# Interface determinants of a designed minibinder for the TsaE protein

## The covered surface of the target

The binder covers a patch of the target where an exposed loop runs into a β-strand. The loop offers an arginine, two threonines and a phenylalanine; the strand offers nonpolar side chains and backbone that can pair with another strand. The target is TsaE, a tRNA threonylcarbamoyladenosine biosynthesis protein from a Parcubacteria group organism, and the binder is a 94-residue minibinder.

Target sequence: MKRYITKSPAKTRALARNIAENPKRPRPTQGATVLGLIGDLGAGKTTFIKSFIRSMGVKKRITSPTFLILRRFAINNKIFKNIFHVDAYRIKDEKDLRGINIRDVLKEPSNIVLVEWADRIKKVLPKETIWVKFKYGKERDEREITID

Starting binder sequence: MYTEIKANKYTKYKFEINEDGTLTARQEIKTEKSKTAYVLALEYDKKTNEYYLQIWFVDNKGIANQLAEYDIDEETYKEIKKALLELKEKLLKQ

Here is the predicted structure of the unmutated complex.
Amino acid sequence: MKRYITKSPAKTRALARNIAENPKRPRPTQGATVLGLIGDLGAGKTTFIKSFIRSMGVKKRITSPTFLILRRFAINNKIFKNIFHVDAYRIKDEKDLRGINIRDVLKEPSNIVLVEWADRIKKVLPKETIWVKFKYGKERDEREITID
Amino acid sequence: MYTEIKANKYTKYKFEINEDGTLTARQEIKTEKSKTAYVLALEYDKKTNEYYLQIWFVDNKGIANQLAEYDIDEETYKEIKKALLELKEKLLKQ
């Protein structure tokens, strides 16, 4: 467990870059590398995700349009072929996931899967999921980010 | 503001107007064997003062891939938004 205090959105972006580029990042024994992001609205999850995806080589604007639960970004990386963004903000129960083949995405070792609001779909996530918890800090722009 | 409209046996539309006034429109097509969708995201980035339109396709497995992104000016943004809202109103009246 590591705890970080970031004092600006720029520092949150830098943390995401460092994690994305870390060659010593633990690998799961099977399936995709999964980061589960938990925290209140505005706590830094989206800032973190956008920076992470950009750091892996995605040049396009990285947005969070409504109605897109499972988005794919192709990357040119030696180990990983795709980053997926799962936005679980509107998921209330398991029937909201019908017709979304998240399990196949989670089984593929060449995938990195970033799950926003991950506590809402915790049951479908692998046991080796890396949990990233976001809290507001003491100052307006300060965030506390905990990575298991 | 969220609105959902079943236009016919196979086609459902969803419209979301976000708090910043941006609009996302989804055309979902569902048959016995298939469920796919097109999504138009009409966006404004306040920090860069950039307006843009993204087009996404959601395949049978629920995976969204971006088909296109267009930089547009404010006038075009307003015209597209007006056209999408007019479509919504026509669908509600059928």

In the starting model, binder strands 1 to 3 surrounded target F67, using Y2, K14, E16, T24 and R26. Binder strand 5 placed Y52 against target R61 and T63, and W56 against target L68, R71 and F73. On binder strand 6, I63 reached target L70, R72 and F84, while the backbone of A64 hydrogen-bonded with the backbone of target L70 and R72. Binder E50, E69 and D71 formed salt bridges with target R61.

Structures and binding effects alike were computed, the effects by scoring interfaces that a model had generated; nothing was measured. Each variant was compared with the parent sequence, meaning the best design at that point.

## Binder strands 2, 5 and 6 against the loop and strand

It would seem that W56G combined with I63W left predicted affinity for the target far lower. In the parent sequence, W56 covered target L68, R71 and F73, and I63 lay against L70, R72 and F84. The variant gave no reliable placement on the target, so its contacts could not be compared. One mutation removed a large side chain and the other enlarged one, and either change in size may have disturbed the fit. The parent sequence was kept.

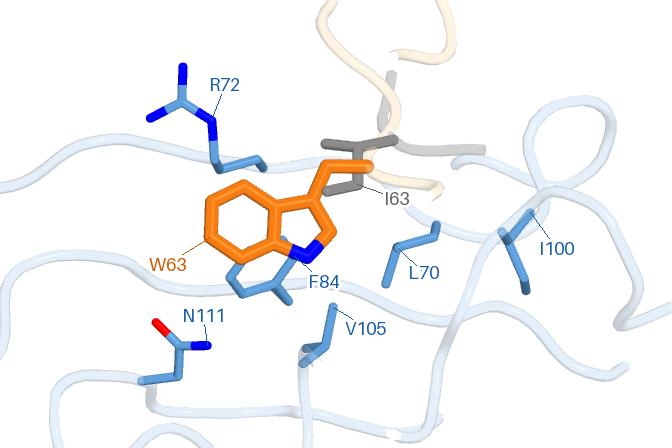
Close-up of I63W, with the old binder side chain in gray, the new one in orange, and target residues including L70, R72 and F84 in blue. Throughout, dashed lines are the polar contacts of just the one model drawn; a bond that most other predictions lack is treated as absent in the text.

The K14Q and Y52T variant, modelled in complex with the target, was seemingly a weaker binder. Q14 still touched target F67, but T52 kept only R61 and lost T63. Binder E16 gained a hydrogen bond to T66 and E43 came to rest against T63, yet the prediction did not improve. The loss of the aromatic ring at position 52 is a plausible reason, although the paired mutations cannot be separated. The parent sequence stood.

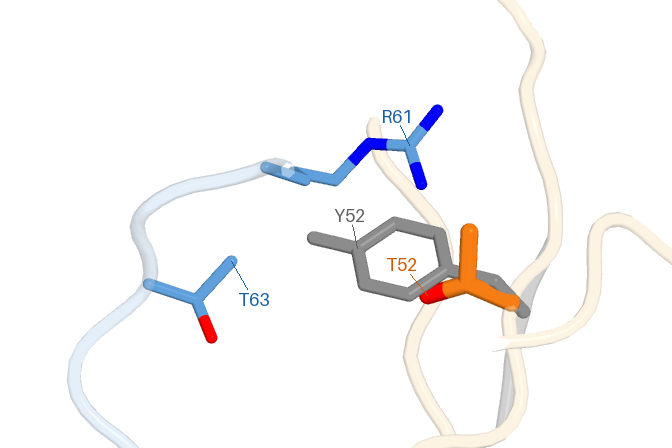
Close-up of Y52T beside target R61 and T63.

Our model suggested that Y52E with I63V strongly hindered recognition of the target. Y52 had lain against target R61 and T63, and I63 against L70, R72 and F84. No dependable pose emerged for the variant, so the new contacts are unknown. Glutamate could in principle attract R61, but both mutations gave up nonpolar surface, which may have mattered more. The parent sequence was again retained.

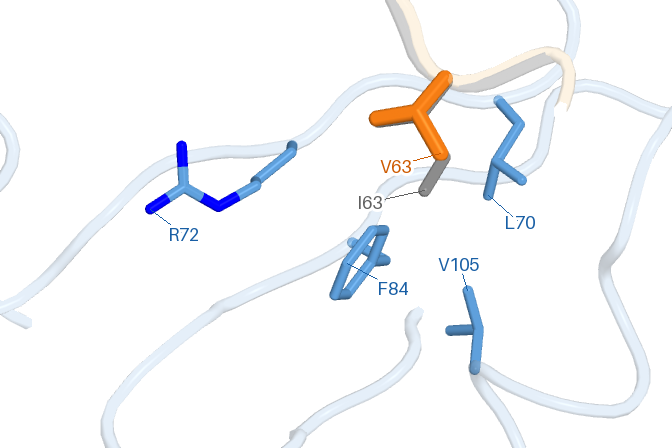
Close-up of I63V near target L70, R72, F84 and V105.

## The aromatic contacts at R61, T63 and F67

It would seem that Y52F left predicted affinity for the target higher. F52 held the same two target residues as Y52 had, R61 and T63. Around it, binder E43 now met T63, and the side chain of Q54 gained a hydrogen bond to the backbone of R61. Phenylalanine keeps the aromatic ring but lacks the polar hydroxyl, which may suit a position that makes only packing contacts. This single mutation was carried forward into a new parent sequence.

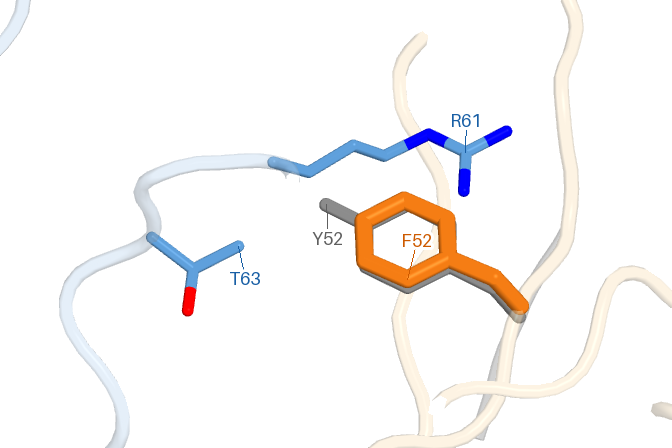
Close-up of Y52F beside target R61 and T63.

The K14Y and E16D variant, modelled in complex with the target, was seemingly a stronger binder. Y14 covered target F67, as K14 had. D16 still touched T66 and F67 and gained a hydrogen bond to T66, but the salt bridge that E16 had made with R90 was gone. An aromatic residue facing F67 is a reasonable source of the gain, though the mutations were not tested apart. Both entered the parent sequence, alongside F52.

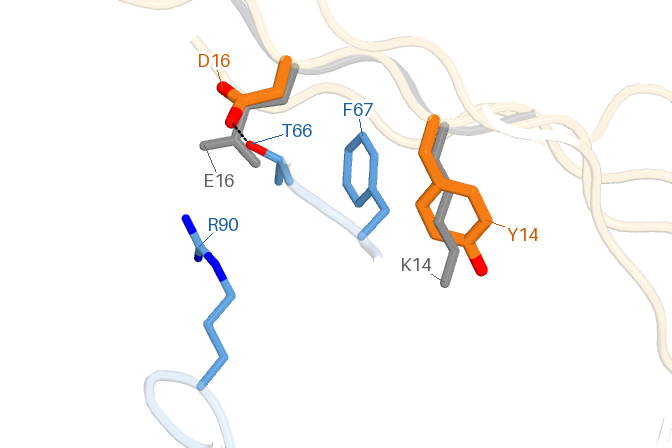
Close-up of E16D and K14Y near target T66, F67 and R90.

## The edge strand, the neighboring loop and the T66 contact

Our model suggested that T24V with A64R strongly hindered recognition of the target. T24 had touched target T66 and F67. A64 had lain against R71 while its backbone hydrogen-bonded with that of L70 and R72. The variant had no trustworthy pose from which to read new contacts. Arginine is much larger than alanine and would bring positive charge close to R71, a likely difficulty, but a contribution from T24V cannot be excluded. The parent sequence was unchanged.

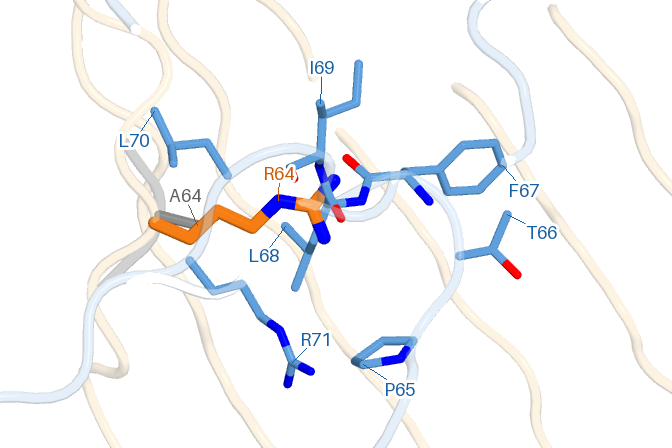
Close-up of A64R, laid onto the earlier design's pose, near target residues P65 to R71.

It would seem that N60D left predicted affinity for the target about where it was. This binder loop residue only grazed target G99 before the mutation, and the same was true afterward. With so little contact, the added negative charge probably had little to act on. The parent sequence was not replaced.

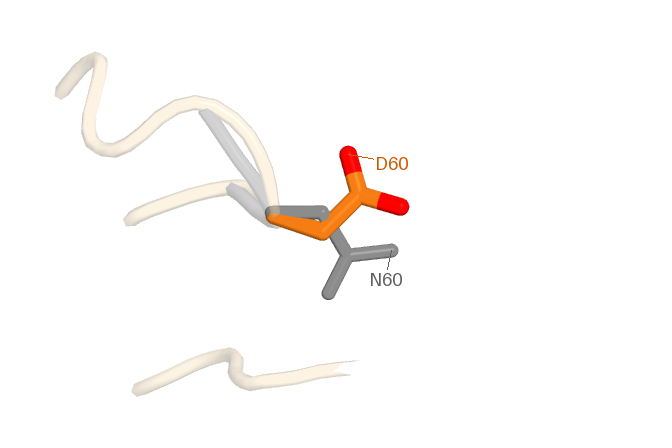
Close-up of N60D, with no target residue close enough to be drawn.

The A64F variant, modelled in complex with the target, was seemingly a far weaker binder. Here the mutation stood alone, on the same strand 6 position whose backbone paired with target L70 and R72. Once more the model settled on no convincing pose, leaving the new contacts unknown. A bulky side chain may not fit where the two strands lie so close together. A64 therefore remained in the parent sequence.

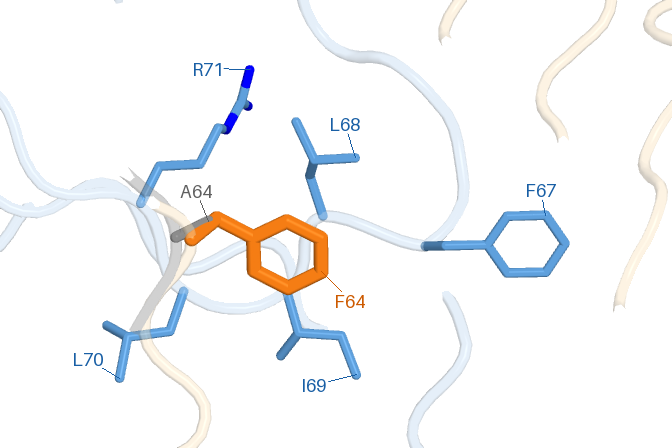
Close-up of A64F near target residues F67 to R71.

Our model suggested that D16N with E43N had little effect on recognition of the target. N16 preserved both the hydrogen bond to target T66 and the contacts with T66 and F67. N43 had only a faint contact with T63, where E43 had rested more firmly. Elsewhere, A64 gained contact with L68 while A41 lost P65. Asparagine is close to aspartate in size and still polar, which may be why position 16 tolerated the loss of charge. The parent sequence kept D16 and E43.

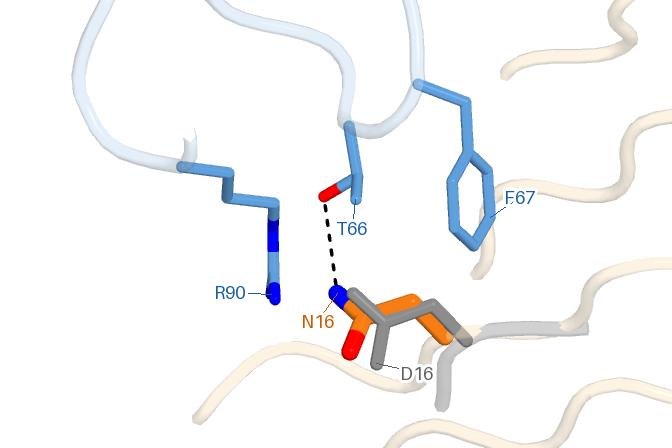
Close-up of D16N near target T66, F67 and R90.

## The glycine turn and the R61 cluster

It would seem that F52L with G62P left predicted affinity for the target far lower. L52 still touched target R61 but no longer T63. P62 gained a contact with I100, where G62 had made only slight contact with L70, G99 and I100. The side chain of E69 also gained a hydrogen bond to the backbone of R61. These additions did not rescue the prediction; leucine lacks the aromatic ring, and proline is bulkier than glycine, so either mutation could be responsible. The parent sequence was kept.

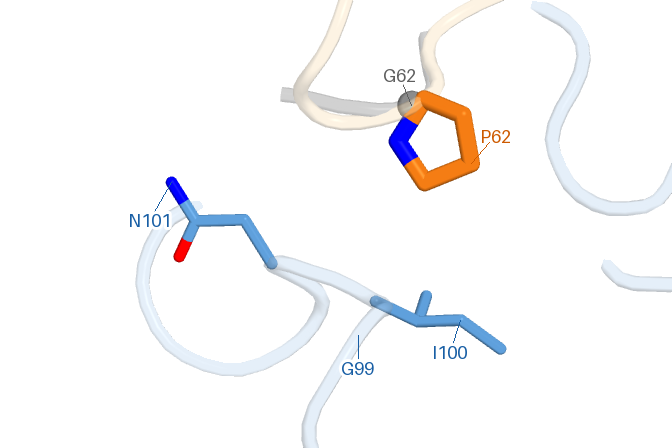
Close-up of G62P near target G99, I100 and N101.

The E69Y variant, modelled in complex with the target, was seemingly a weaker binder. E69 had formed a salt bridge with target R61; Y69 still lay against R61 and hydrogen-bonded to it, but carried no charge. Nearby, D45 gained a salt bridge with R61 while D71 lost its own, and Q54 lost its hydrogen bond to the R61 backbone. E43 gained a hydrogen bond to T63. The missing negative charge at position 69 is the simplest explanation. E69 stayed in the parent sequence.

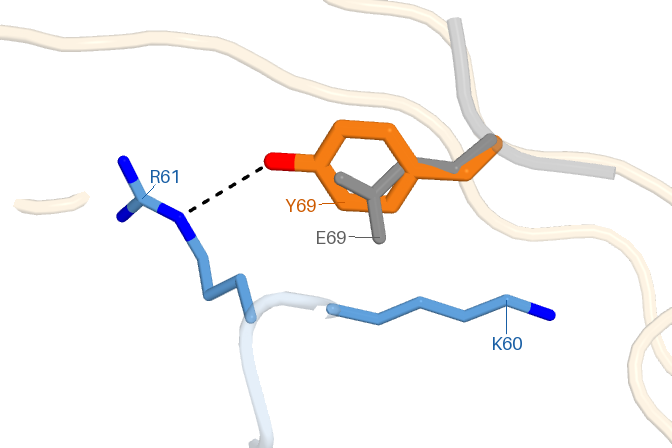
Close-up of E69Y beside target K60 and R61.

Our model suggested that N60E with E86K did not appreciably affect recognition of the target. E60, like N60, made only marginal contact with target G99. Position 86 lies in the binder's helix and had no steady contact with the target before or after its charge was reversed. Both sites seem too remote from strong partners for charge to matter much. The parent sequence remained in place.

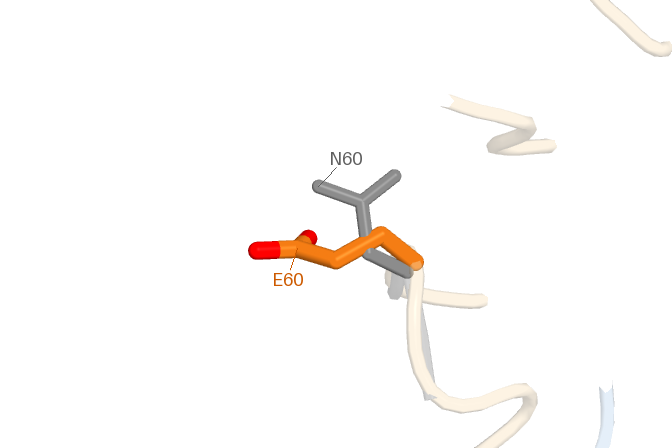
Close-up of N60E, with no target residue close enough to be drawn.

It would seem that E69V left predicted affinity for the target far lower. The salt bridge with target R61 disappeared, and V69 scarcely reached that residue. Q54 lost its hydrogen bond to the R61 backbone and N65 lost its contact with R72, while E43 gained a hydrogen bond to T63 and A64 gained contact with L68. Valine can offer arginine neither charge nor a hydrogen bond, which fits the large predicted loss. The parent sequence held.

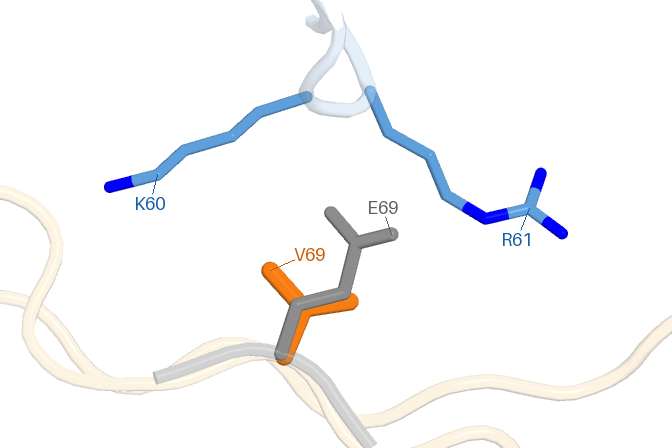
Close-up of E69V beside target K60 and R61.

The G62V variant, modelled in complex with the target, was seemingly a far weaker binder. V62 lay against target I100, whereas G62 had made only light contact with L70, G99 and I100. The new nonpolar contact thus came with a worse prediction. The likeliest reason is that a side chain of any size is poorly accommodated here. G62 was retained in the parent sequence.

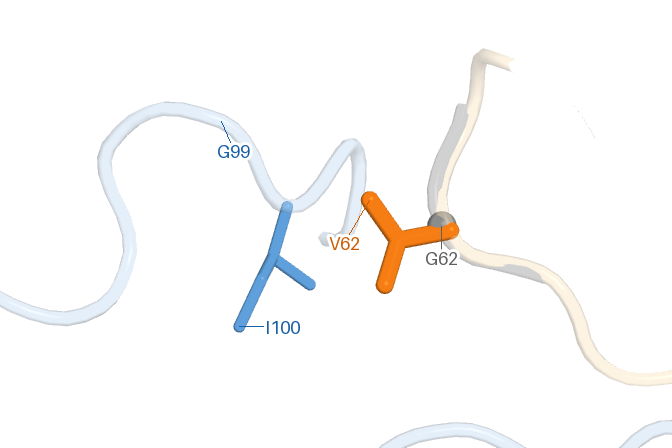
Close-up of G62V near target G99 and I100.

Our model suggested that V58L with E69Y strongly hindered recognition of the target. L58 made a fuller contact with target L68 than V58 had. Y69 touched and hydrogen-bonded to R61 but again lacked the charge for a salt bridge. Q54 lost its hydrogen bond to the R61 backbone, N65 lost R72, and E43 gained a hydrogen bond to T63. E69Y had already been unfavorable alone, and the larger loss here hints that V58L did not help. The parent sequence was left as it was.

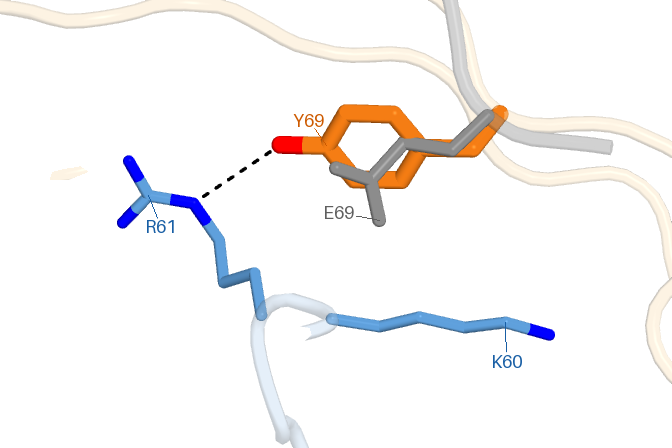
Close-up of E69Y, from the variant that also carried V58L, beside target K60 and R61.

## The tryptophan contact

It would seem that W56Q with N60Q left predicted affinity for the target far lower. Q56 held on to target L68 but lost R71 and F73, both of which W56 had covered. Q60 only skimmed G99, as N60 had. Other substitutions at position 60 had made little difference, so the loss of the large aromatic side chain at 56 is the more probable cause, though the pair was not separated. The parent sequence was not changed.

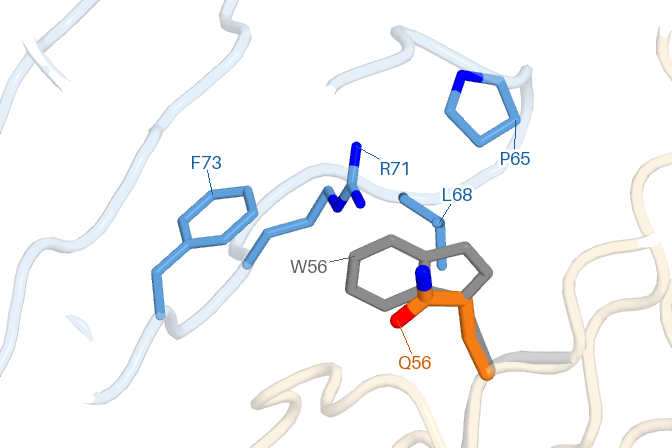
Close-up of W56Q near target P65, L68, R71 and F73.

## The final interface

The best design was therefore the starting sequence with Y52F, K14Y and E16D. It was predicted to bind far better than the start, with a confidently modelled interface. Whether it binds in reality is unknown.

Final binder sequence: MYTEIKANKYTKYYFDINEDGTLTARQEIKTEKSKTAYVLALEYDKKTNEYFLQIWFVDNKGIANQLAEYDIDEETYKEIKKALLELKEKLLKQ

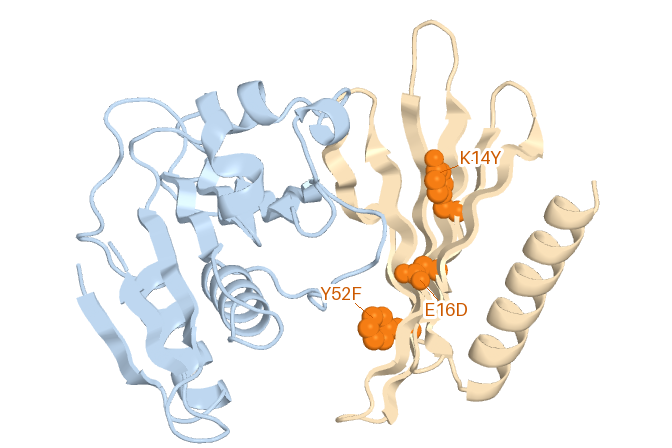
The whole final complex, with the target in pale blue, the binder in pale orange, and the side chains that differ from the start as orange spheres.

## What this target wants from a binder

The predictions favor an aromatic, nonpolar side chain facing target R61 and T63. At binder position 52, phenylalanine surpassed tyrosine, while threonine, glutamate and leucine all appeared in weaker variants, each with a second mutation. Tryptophan at 56 is likewise favored against target L68, R71 and F73; glycine and glutamine there accompanied large predicted losses, again in pairs.

Target R61 calls for negative charge. E69 is the best-supported example, since both tyrosine and valine were predicted to be worse when tested alone. E50 and D71 also form salt bridges with R61 but were never mutated.

Around target F67 and T66, Y14 and D16 are favored as a pair, without evidence of which matters more. Asparagine at 16 looked tolerable alongside E43N, so a polar side chain able to hydrogen-bond to T66 may suffice.

Along the target strand at L70 to R72, the predictions favor small residues where the chains run close: alanine at 64 and glycine at 62. Bulk is best avoided at both, even when it adds a contact. Isoleucine at 63 is worth keeping, although its replacements were tested only in combination. Binder position 60, by contrast, appears permissive and offers little to gain.